Designing a minibinder against a Hyphomicrobiales cysteine hydrolase family protein

The target was a cysteine hydrolase family protein from Hyphomicrobiales.

Target sequence: MPQNSVHLCVDMQRMFLEGTDWQLPSMPDTLPAIEALVDADPARTVFTRFIPPPAEATHGAWVDYYAAWPRMAREAIAPELLGLAPSLAHYTPPARVFDKPVFSPWWSGELHRLLQQAGIDTVIVSGGETDVCVLATIMGAIDLGYRVWLPTDAVCSSAESCHEAMLSVFESRFGVQVTTCTTDDILAKKLGA

Starting binder sequence: MSLKDVIFELRLLLTFAKAEGYGPDVDFDSMTDDELIEYFIENKDDFSDEDYDYFMEKYEEVQ

Predicted structure:
């Protein structure tokens, strides 16, 4: 793990692994890489969770979104499915959890405030989906001035073409702010490589 | 892992725990590293068993 860094592990939740309308077939393939990142230093991990808001707090186009995905609305989804993947859940504590009702964890400003208070200047981003919540996490981090490390073996999407397109964009357009790498590259750097 | 790394991670944990409404109601931001270590060692009951055991093990490893 780089100095003054946290691992933002994005939305690795049971609802994306277990037979729901939002299941991601590729998410299990990323678990070994993500588990290696977390296991190396669990205290440096913040798991984000997407938590659908109750209907009363659902606004604008989000109303249309949950009309298209009614079984995934807060009132319909089994609460235990909001939990982290079992192989990751046992790292909390010392890993921390940060909940968000939208794609970006930066939505309220609170995550940024906490990371700034802790002196963090670098984020390692893993999880899913590469072209949705991971995208939102990376772009917000860029705008807020963080250095981003993106282990490409630790991100996933249900849309393979979108996944590859987003990796290409990060590599070609944001190469100053985003370092694309592998999980092994990150683990080697912590050991002084 | 150095002692500085253990202290940094402890401060990170306390920052997030306080924001979540957990952990000690103490101004750990104003503490020196030595004061924070002393507080941590002397105040086991202010932490979850899991957090305390994790950081005590890391602290002992770097002594």
């Amino acid at each position: 793990m780089p100095q003054n860094s946290v691992h933002l592990c994005v939305d690795m939740q049971r609802m994306f692994l277990e037979g729901t309308d939002w299941q991601l077939p590729s998410m299990p393939d990323t678990l070994p890489a993500i588990e290696a990142l977390v296991d190396a230093d669990p205290a440096r991990t913040v798991f984000t969770r997407f938590i659908p808001p109750p209907a009363e707090a659902t606004h604008g186009a989000w109303v249309d979104y949950y009309a298209a995905w009614p079984r995934m609305a807060r009132e319909a989804i089994a609460p235990e499915l909001l939990g982290l993947a079992p192989s990751l859940a046992h790292y909390t504590p010392p890993a921390r959890v940060f909940d968000k009702p939208v794609f970006s964890p930066w939505w309220s400003g609170e995550l940024h405030r906490l990371l700034q208070q802790a002196g963090i200047d670098t984020v390692i981003v893993s999880g899913g989906e590469t072209d949705v919540c991971v995208l939102a996490t990376i772009m917000g981090a860029i705008d807020l001035g963080y250095r981003v490390w993106l282990p490409t073996d630790a991100v996933c999407s249900s849309a393979e073409s979108c996944h590859e397109a987003m990796l290409s964009v990060f590599e070609s357009r944001f190469g100053v702010q985003v370092t694309t790498c592998t999980t092994d590259d990150i683990l080697a750097k912590k050991l002084g490589a | 892992m150095s002692l500085k790394d253990v202290i940094f991670e402890l401060r990170l944990l306390l920052t997030f725990a306080k924001a979540e409404g957990y952990g000690p109601d103490v101004d750990f931001d104003s503490m020196t590293d030595d004061e924070l270590i002393e507080y941590f060692i002397e105040n086991k009951d202010d932490f979850s068993d899991e957090d305390y055991d994790y950081f005590m093990e890391k602290y002992e490893e770097v002594q």

Every structure and outcome below was computed, and none was confirmed by experiment.

Mutant 1. Introduced together, E20K and Y54R were a predicted setback for binding. In the starting binder, Glu20 of helix 1 formed a salt bridge with the target's Arg96, and Tyr54 of helix 3 rested against the target's Ala43 and Pro94. The mutant could not be placed reliably on the target, so its contacts were unknown. Repulsion between Lys20 and Arg96 was plausible, as was the loss of aromatic packing, but the two could not be separated.

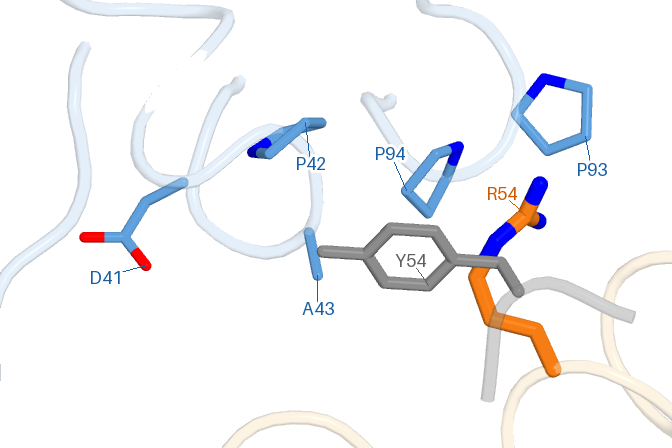
The Y54R site with target Asp41, Pro42, Ala43, Pro93 and Pro94; in close-ups the old side chain is gray, the new one orange and the target's residues blue. Dashes in these pictures mark polar contacts in a single prediction; the text counts only contacts that most of the models share.

Mutant 2. Between the parent sequence and the F8I mutant, the better predicted binder was the mutant. Phe8, in helix 1, had touched the target's loop residues Asn4, Arg44 and Ile120; Ile8 exchanged Ile120 for Gln3. The binder's Asp5 gained a salt bridge to Arg44, Arg11 reached the target's Ala118, and Leu12 traded Arg44 for Ala118. The smaller side chain may have let the helix settle more favorably. F8I was carried forward.

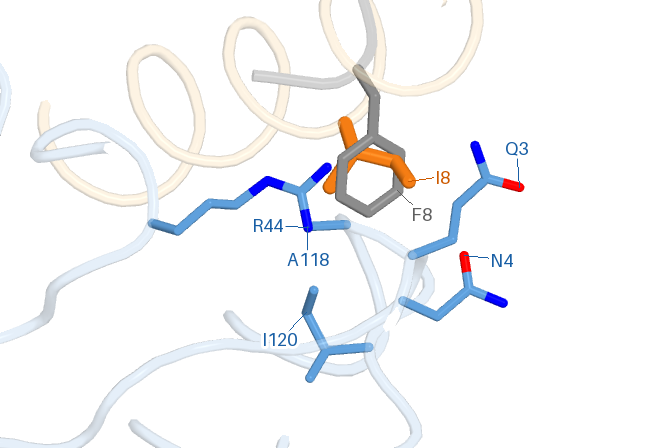
F8I with target Gln3, Asn4, Arg44, Ala118 and Ile120.

Mutant 3. In the model, T15I with P24L appeared to leave binding no better or worse. In helix 1, Thr15 had touched Gln117 on a target helix, and Ile15 extended this to Leu114 and Ala118. Loop position 24 made no lasting target contact as either residue. The binder's Leu13 and Phe55 lost touch with the target's Arg96 and Ala43, respectively, perhaps offsetting the added nonpolar contact. Neither mutation was kept.

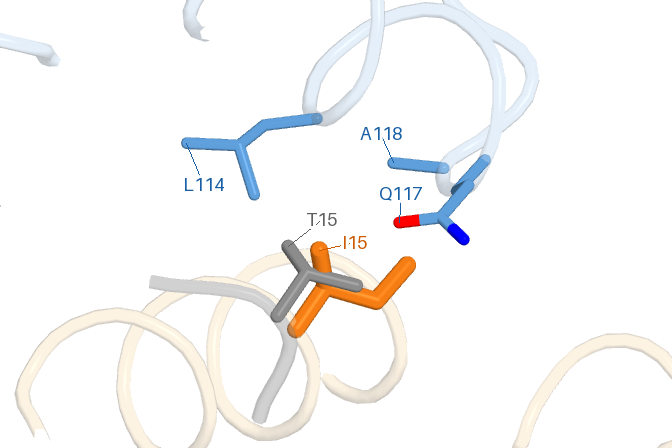
T15I with target Leu114, Gln117 and Ala118.

Mutant 4. With E9N and L13I, both in helix 1, the binder was predicted to outperform the parent sequence. Glu9 had formed a salt bridge with the target's Arg44 but sat near the like charge of Asp41. Neutral Asn9 hydrogen-bonded to both and still lay against Ala43, while Ile13 only grazed the target's Arg96, which Leu13 had leaned on. The binder's Met1 reached Asp41, Asp5 added a backbone hydrogen bond with Arg44 and Leu12 regained Arg44, although Asp29 lost Gln117 and Phe55 lost Ala43. Relief of repulsion was a reasonable explanation, but neither mutation was tested alone. Both were carried forward.

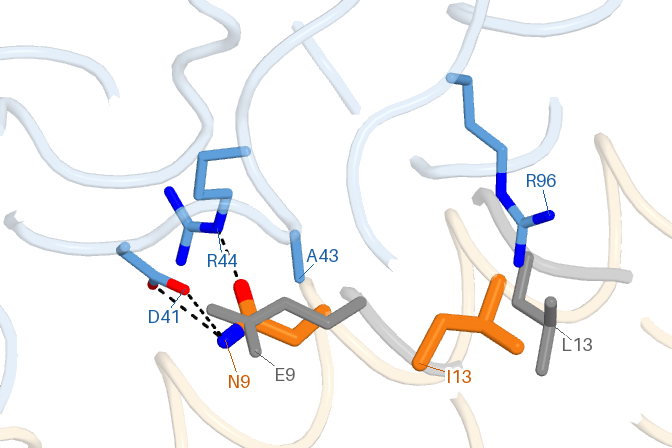
E9N and L13I with target Asp41, Ala43, Arg44 and Arg96.

Mutant 5. Applied to this binder, I37V was predicted to be neutral for binding. Neither isoleucine nor valine at this helix 2 position held a contact with the target, and only the touch between the binder's Thr15 and the target's Ala118 was lost. Trimming a methyl group away from the interface apparently mattered little. The parent sequence stayed.

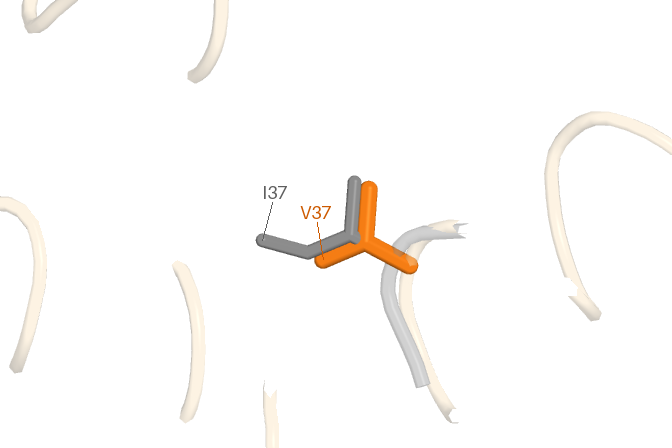
I37V, with no target residue near enough to be drawn.

Mutant 6. In the E50F mutant, the binder's predicted hold on the target was far weaker. Glu50, in helix 3, had lain against the target's Pro93. Phe50 touched both Pro93 and Pro94, while the binder's Tyr54 lost Pro42 of the target. Aromatic rings often pair well with proline, but this one may have crowded Tyr54 or removed a useful negative charge. Glu50 was retained.

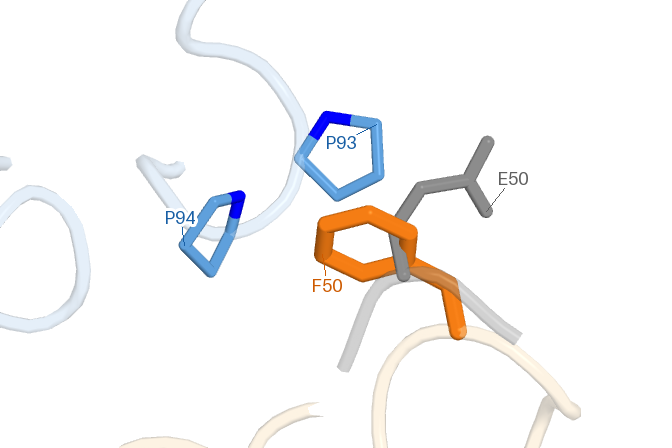
E50F with target Pro93 and Pro94.

Mutant 7. Introduced into the parent sequence, Y54F was a large setback for predicted binding. Tyr54 had hydrogen-bonded to the target's Asp41 while nestling against Pro42, Ala43 and Pro94. Phe54 preserved the packing but lacked the hydroxyl and its hydrogen bond; the binder's Thr15 also lost Ala118. Since the ring remained, the comparison suggested that the hydroxyl was important. Tyr54 stayed.

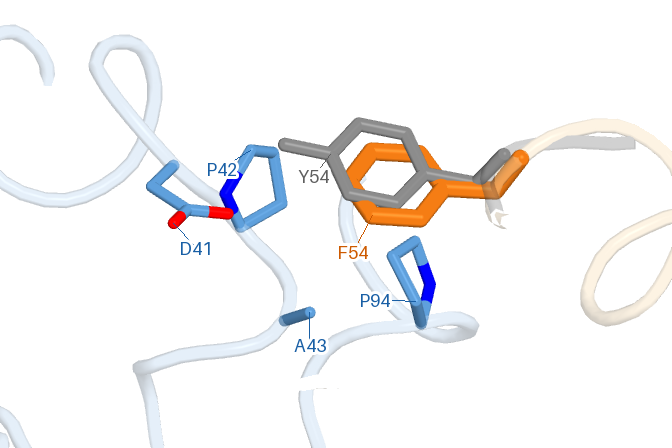
Y54F with target Asp41, Pro42, Ala43 and Pro94.

Mutant 8. Of the parent sequence and the R11A mutant, the parent was expected to bind better. Both Arg11 and Ala11, in helix 1, touched the target's Ala118, so the contacts did not explain the difference. The longer side chain may have covered more surface, or its charge may have helped this acidic binder. Arg11 was kept.

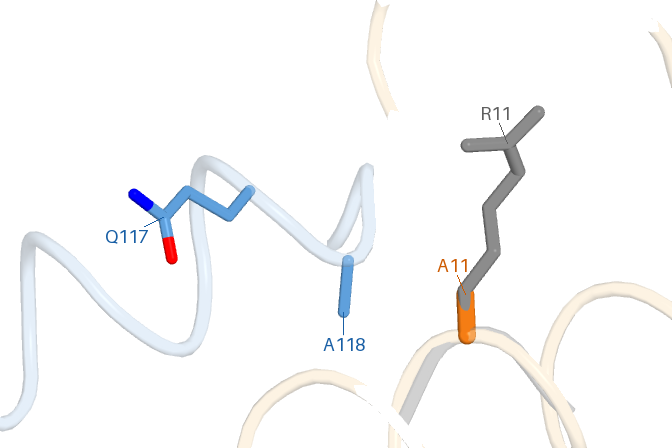
R11A with target Gln117 and Ala118.

Mutant 9. In the model, D51N appeared to leave the binder much worse at binding the target. Asp51, in helix 3, had formed a salt bridge with Arg96 on a target strand. Asn51 merely brushed Arg96, Pro93 and Pro94. Because asparagine is close to aspartate in size and shape, the result pointed to the negative charge as the important feature. The mutation was discarded.

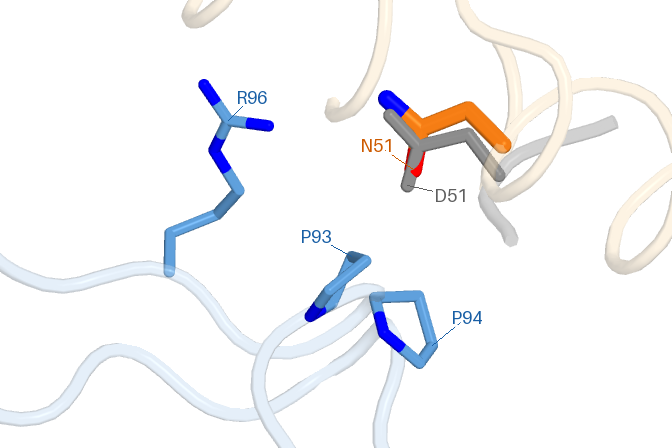
D51N with target Pro93, Pro94 and Arg96.

Mutant 10. With Y54R, this time on its own, the binder was predicted to underperform the parent sequence by a wide margin. Arg54 kept the target's Pro94 but lost Pro42, Ala43 and the hydrogen bond to Asp41, and formed no salt bridge in exchange. The binder's Met1 and Thr15 also let go of Asp41 and Ala118, respectively. Taken with Y54F, this suggested that the site needed a polar group held in place by a rigid ring. Tyr54 again stayed.

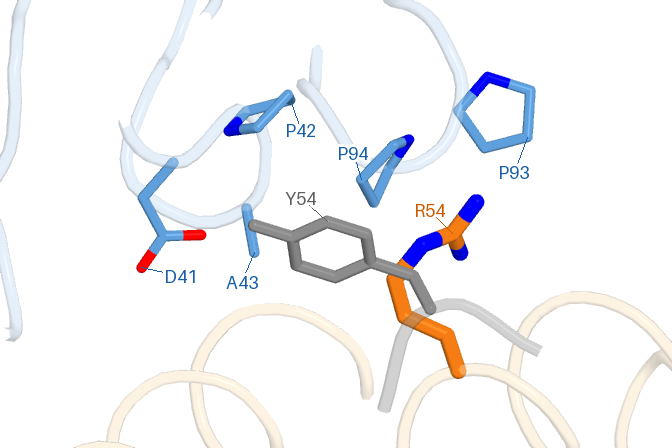
Y54R with target Asp41, Pro42, Ala43, Pro93 and Pro94.

Mutant 11. Applied together in helix 1, K4Y and R11T were predicted to be detrimental to binding. Lys4 had only skimmed the target's Gln3, whereas Tyr4 lay against Gln3 and Asn4 and hydrogen-bonded to Asn4. Thr11 still touched the target's Ala118. The binder's Leu12 gained Val6, but Ile8 lost Asn4 and Phe16 lost Leu115. Given R11A, removing Arg11 was a plausible cause, although the effect of K4Y alone remained unknown. Neither was kept.

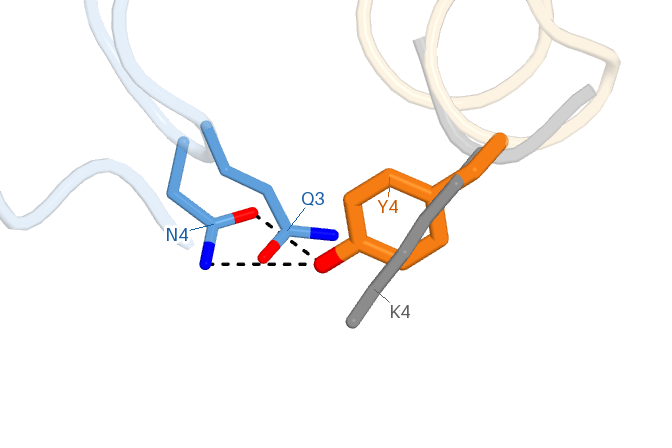
K4Y with target Gln3 and Asn4.

Mutant 12. In the E50D mutant, the modelled hold on the target was essentially unchanged. Asp50 rested against the target's Pro93 as Glu50 had. Set beside E50F, this suggested that an acidic side chain of either length suited the position better than a bulky nonpolar ring. The parent sequence stayed.

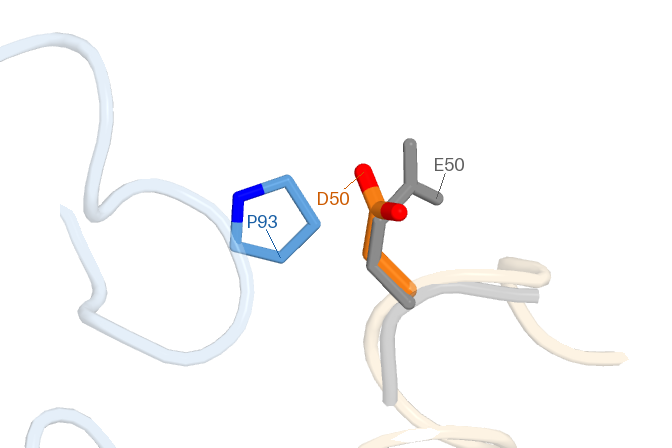
E50D with target Pro93.

Mutant 13. Introduced into helix 1, I13D was a predicted setback for binding. Ile13 had hardly reached the target's Arg96, and Asp13 formed a salt bridge with it. However, the binder lost the Asp5 backbone hydrogen bond with Arg44, the Tyr54 hydrogen bond to Asp41 and the Thr15 contact with Ala118. The new ion pair may have drawn the binder out of position, or failed to repay the cost of stripping water from a carboxylate. Ile13 was retained.

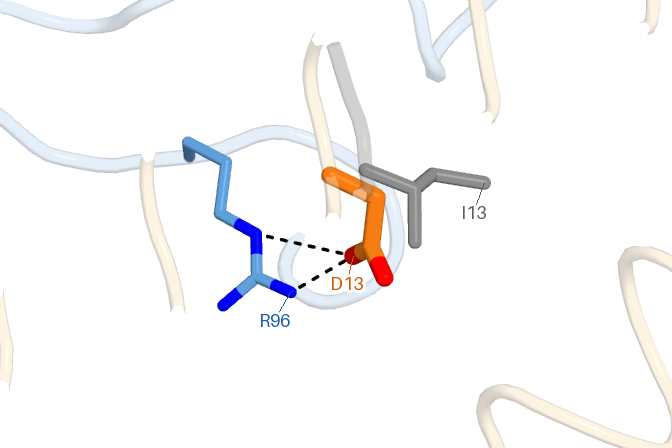
I13D with target Arg96.

Mutant 14. Between the parent sequence and the G23N mutant, the better predicted binder was the mutant. Position 23, in the loop after helix 1, had no persistent target contact before or after. The binder's Asp29 regained a hydrogen bond to the target's Gln117, while Leu12, Thr15 and Phe16 lost Ile120, Ala118 and Leu115, respectively. The benefit was presumably indirect, perhaps through a loop shape that positioned Asp29. G23N was carried forward.

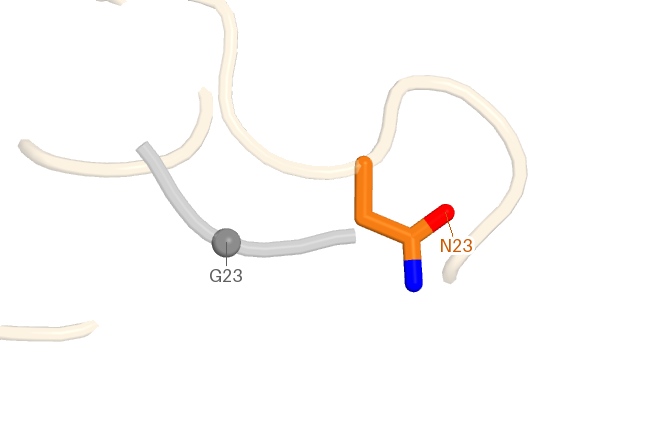
G23N, with the old binder laid onto the new pose and no target residue near enough to be drawn.

Mutant 15. In the model, V26G appeared to leave the binder worse at binding the target. Neither Val26 nor Gly26, in the same loop, engaged the target consistently. The binder's Asp29 lost its hydrogen bond to Gln117, while Leu12 and Thr15 recovered Ile120 and Ala118, partly reversing the changes seen with G23N. Glycine may have loosened the loop. Val26 stayed.

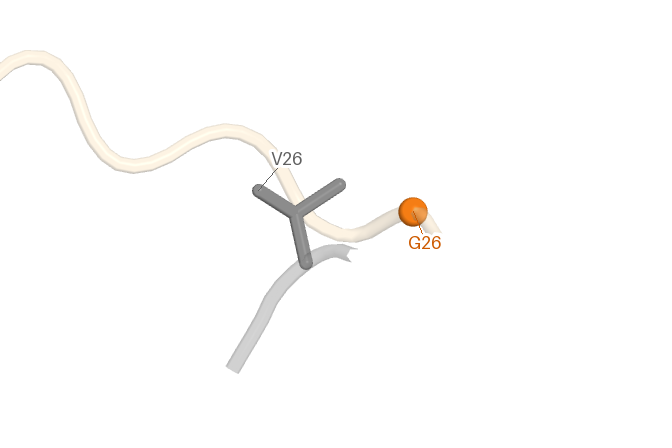
V26G, with no target residue near enough to be drawn.

Mutant 16. With S48P, the binder was predicted to perform like the parent sequence. Ser48, in the loop before helix 3, had been in marginal contact with the target's Pro93, and Pro48 sat more fully against it. The binder's Leu12 gained Ile120, but Asp29 lost its hydrogen bond to Gln117, so gains and losses may have cancelled. S48P was not kept.

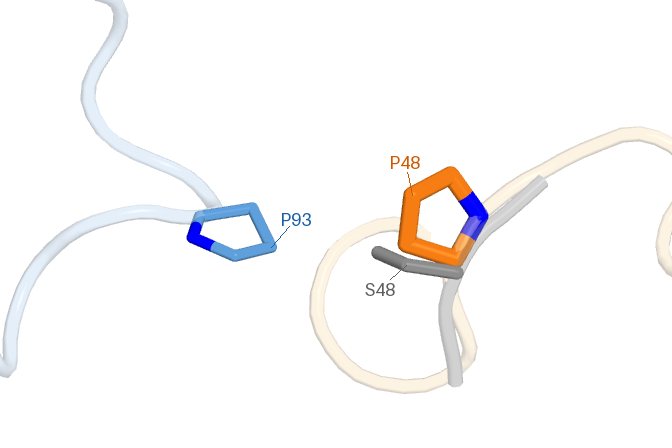
S48P with target Pro93.

The best design overall was mutant 14, which carried F8I, E9N, L13I and G23N. It was predicted to bind far better than the starting binder, and its interface was modelled with confidence.

Final binder sequence: MSLKDVIINLRLILTFAKAEGYNPDVDFDSMTDDELIEYFIENKDDFSDEDYDYFMEKYEEVQ

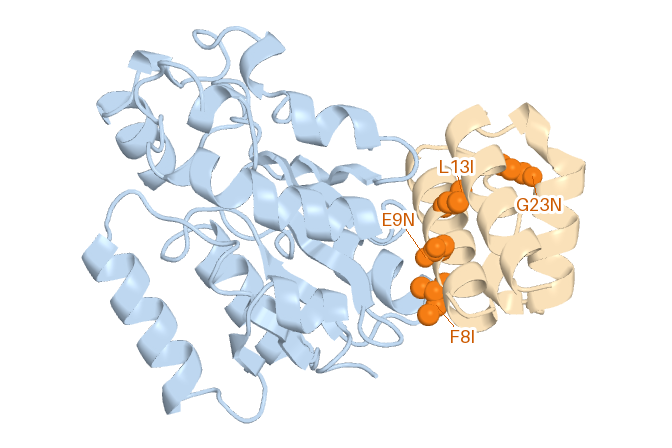
The whole final complex, with the target pale blue, the binder pale orange and the side chains that differ from the start as orange spheres.

For this target, the predictions most clearly favored two features of binder helix 3: tyrosine at 54, hydrogen-bonded to the target's Asp41 with its ring against Pro42, Ala43 and Pro94, and a negative charge at 51, facing Arg96. Binder position 50, beside Pro93, accepted either acidic residue.

In helix 1, they favored isoleucine over phenylalanine at 8, arginine at 11 and, as a pair, Asn9 with Ile13, the asparagine bridging the target's Asp41 and Arg44. The binder's Asp5 paired with Arg44, while Leu12, Phe16 and Ala19 supplied nonpolar contact across the target's Arg44, Val46, Arg96, Leu114 and Ala118, although those four binder positions were never varied. In the following loop, Asn23 and Val26 were preferred to glycine, possibly because they helped Asp29 reach the target's Gln117.

The predictions argued against replacing the binder's Tyr54, neutralizing Asp51, shortening Arg11, or placing phenylalanine at 50 or aspartate at 13. Added contacts, even a salt bridge, did not reliably improve predicted binding when existing ones were lost in exchange.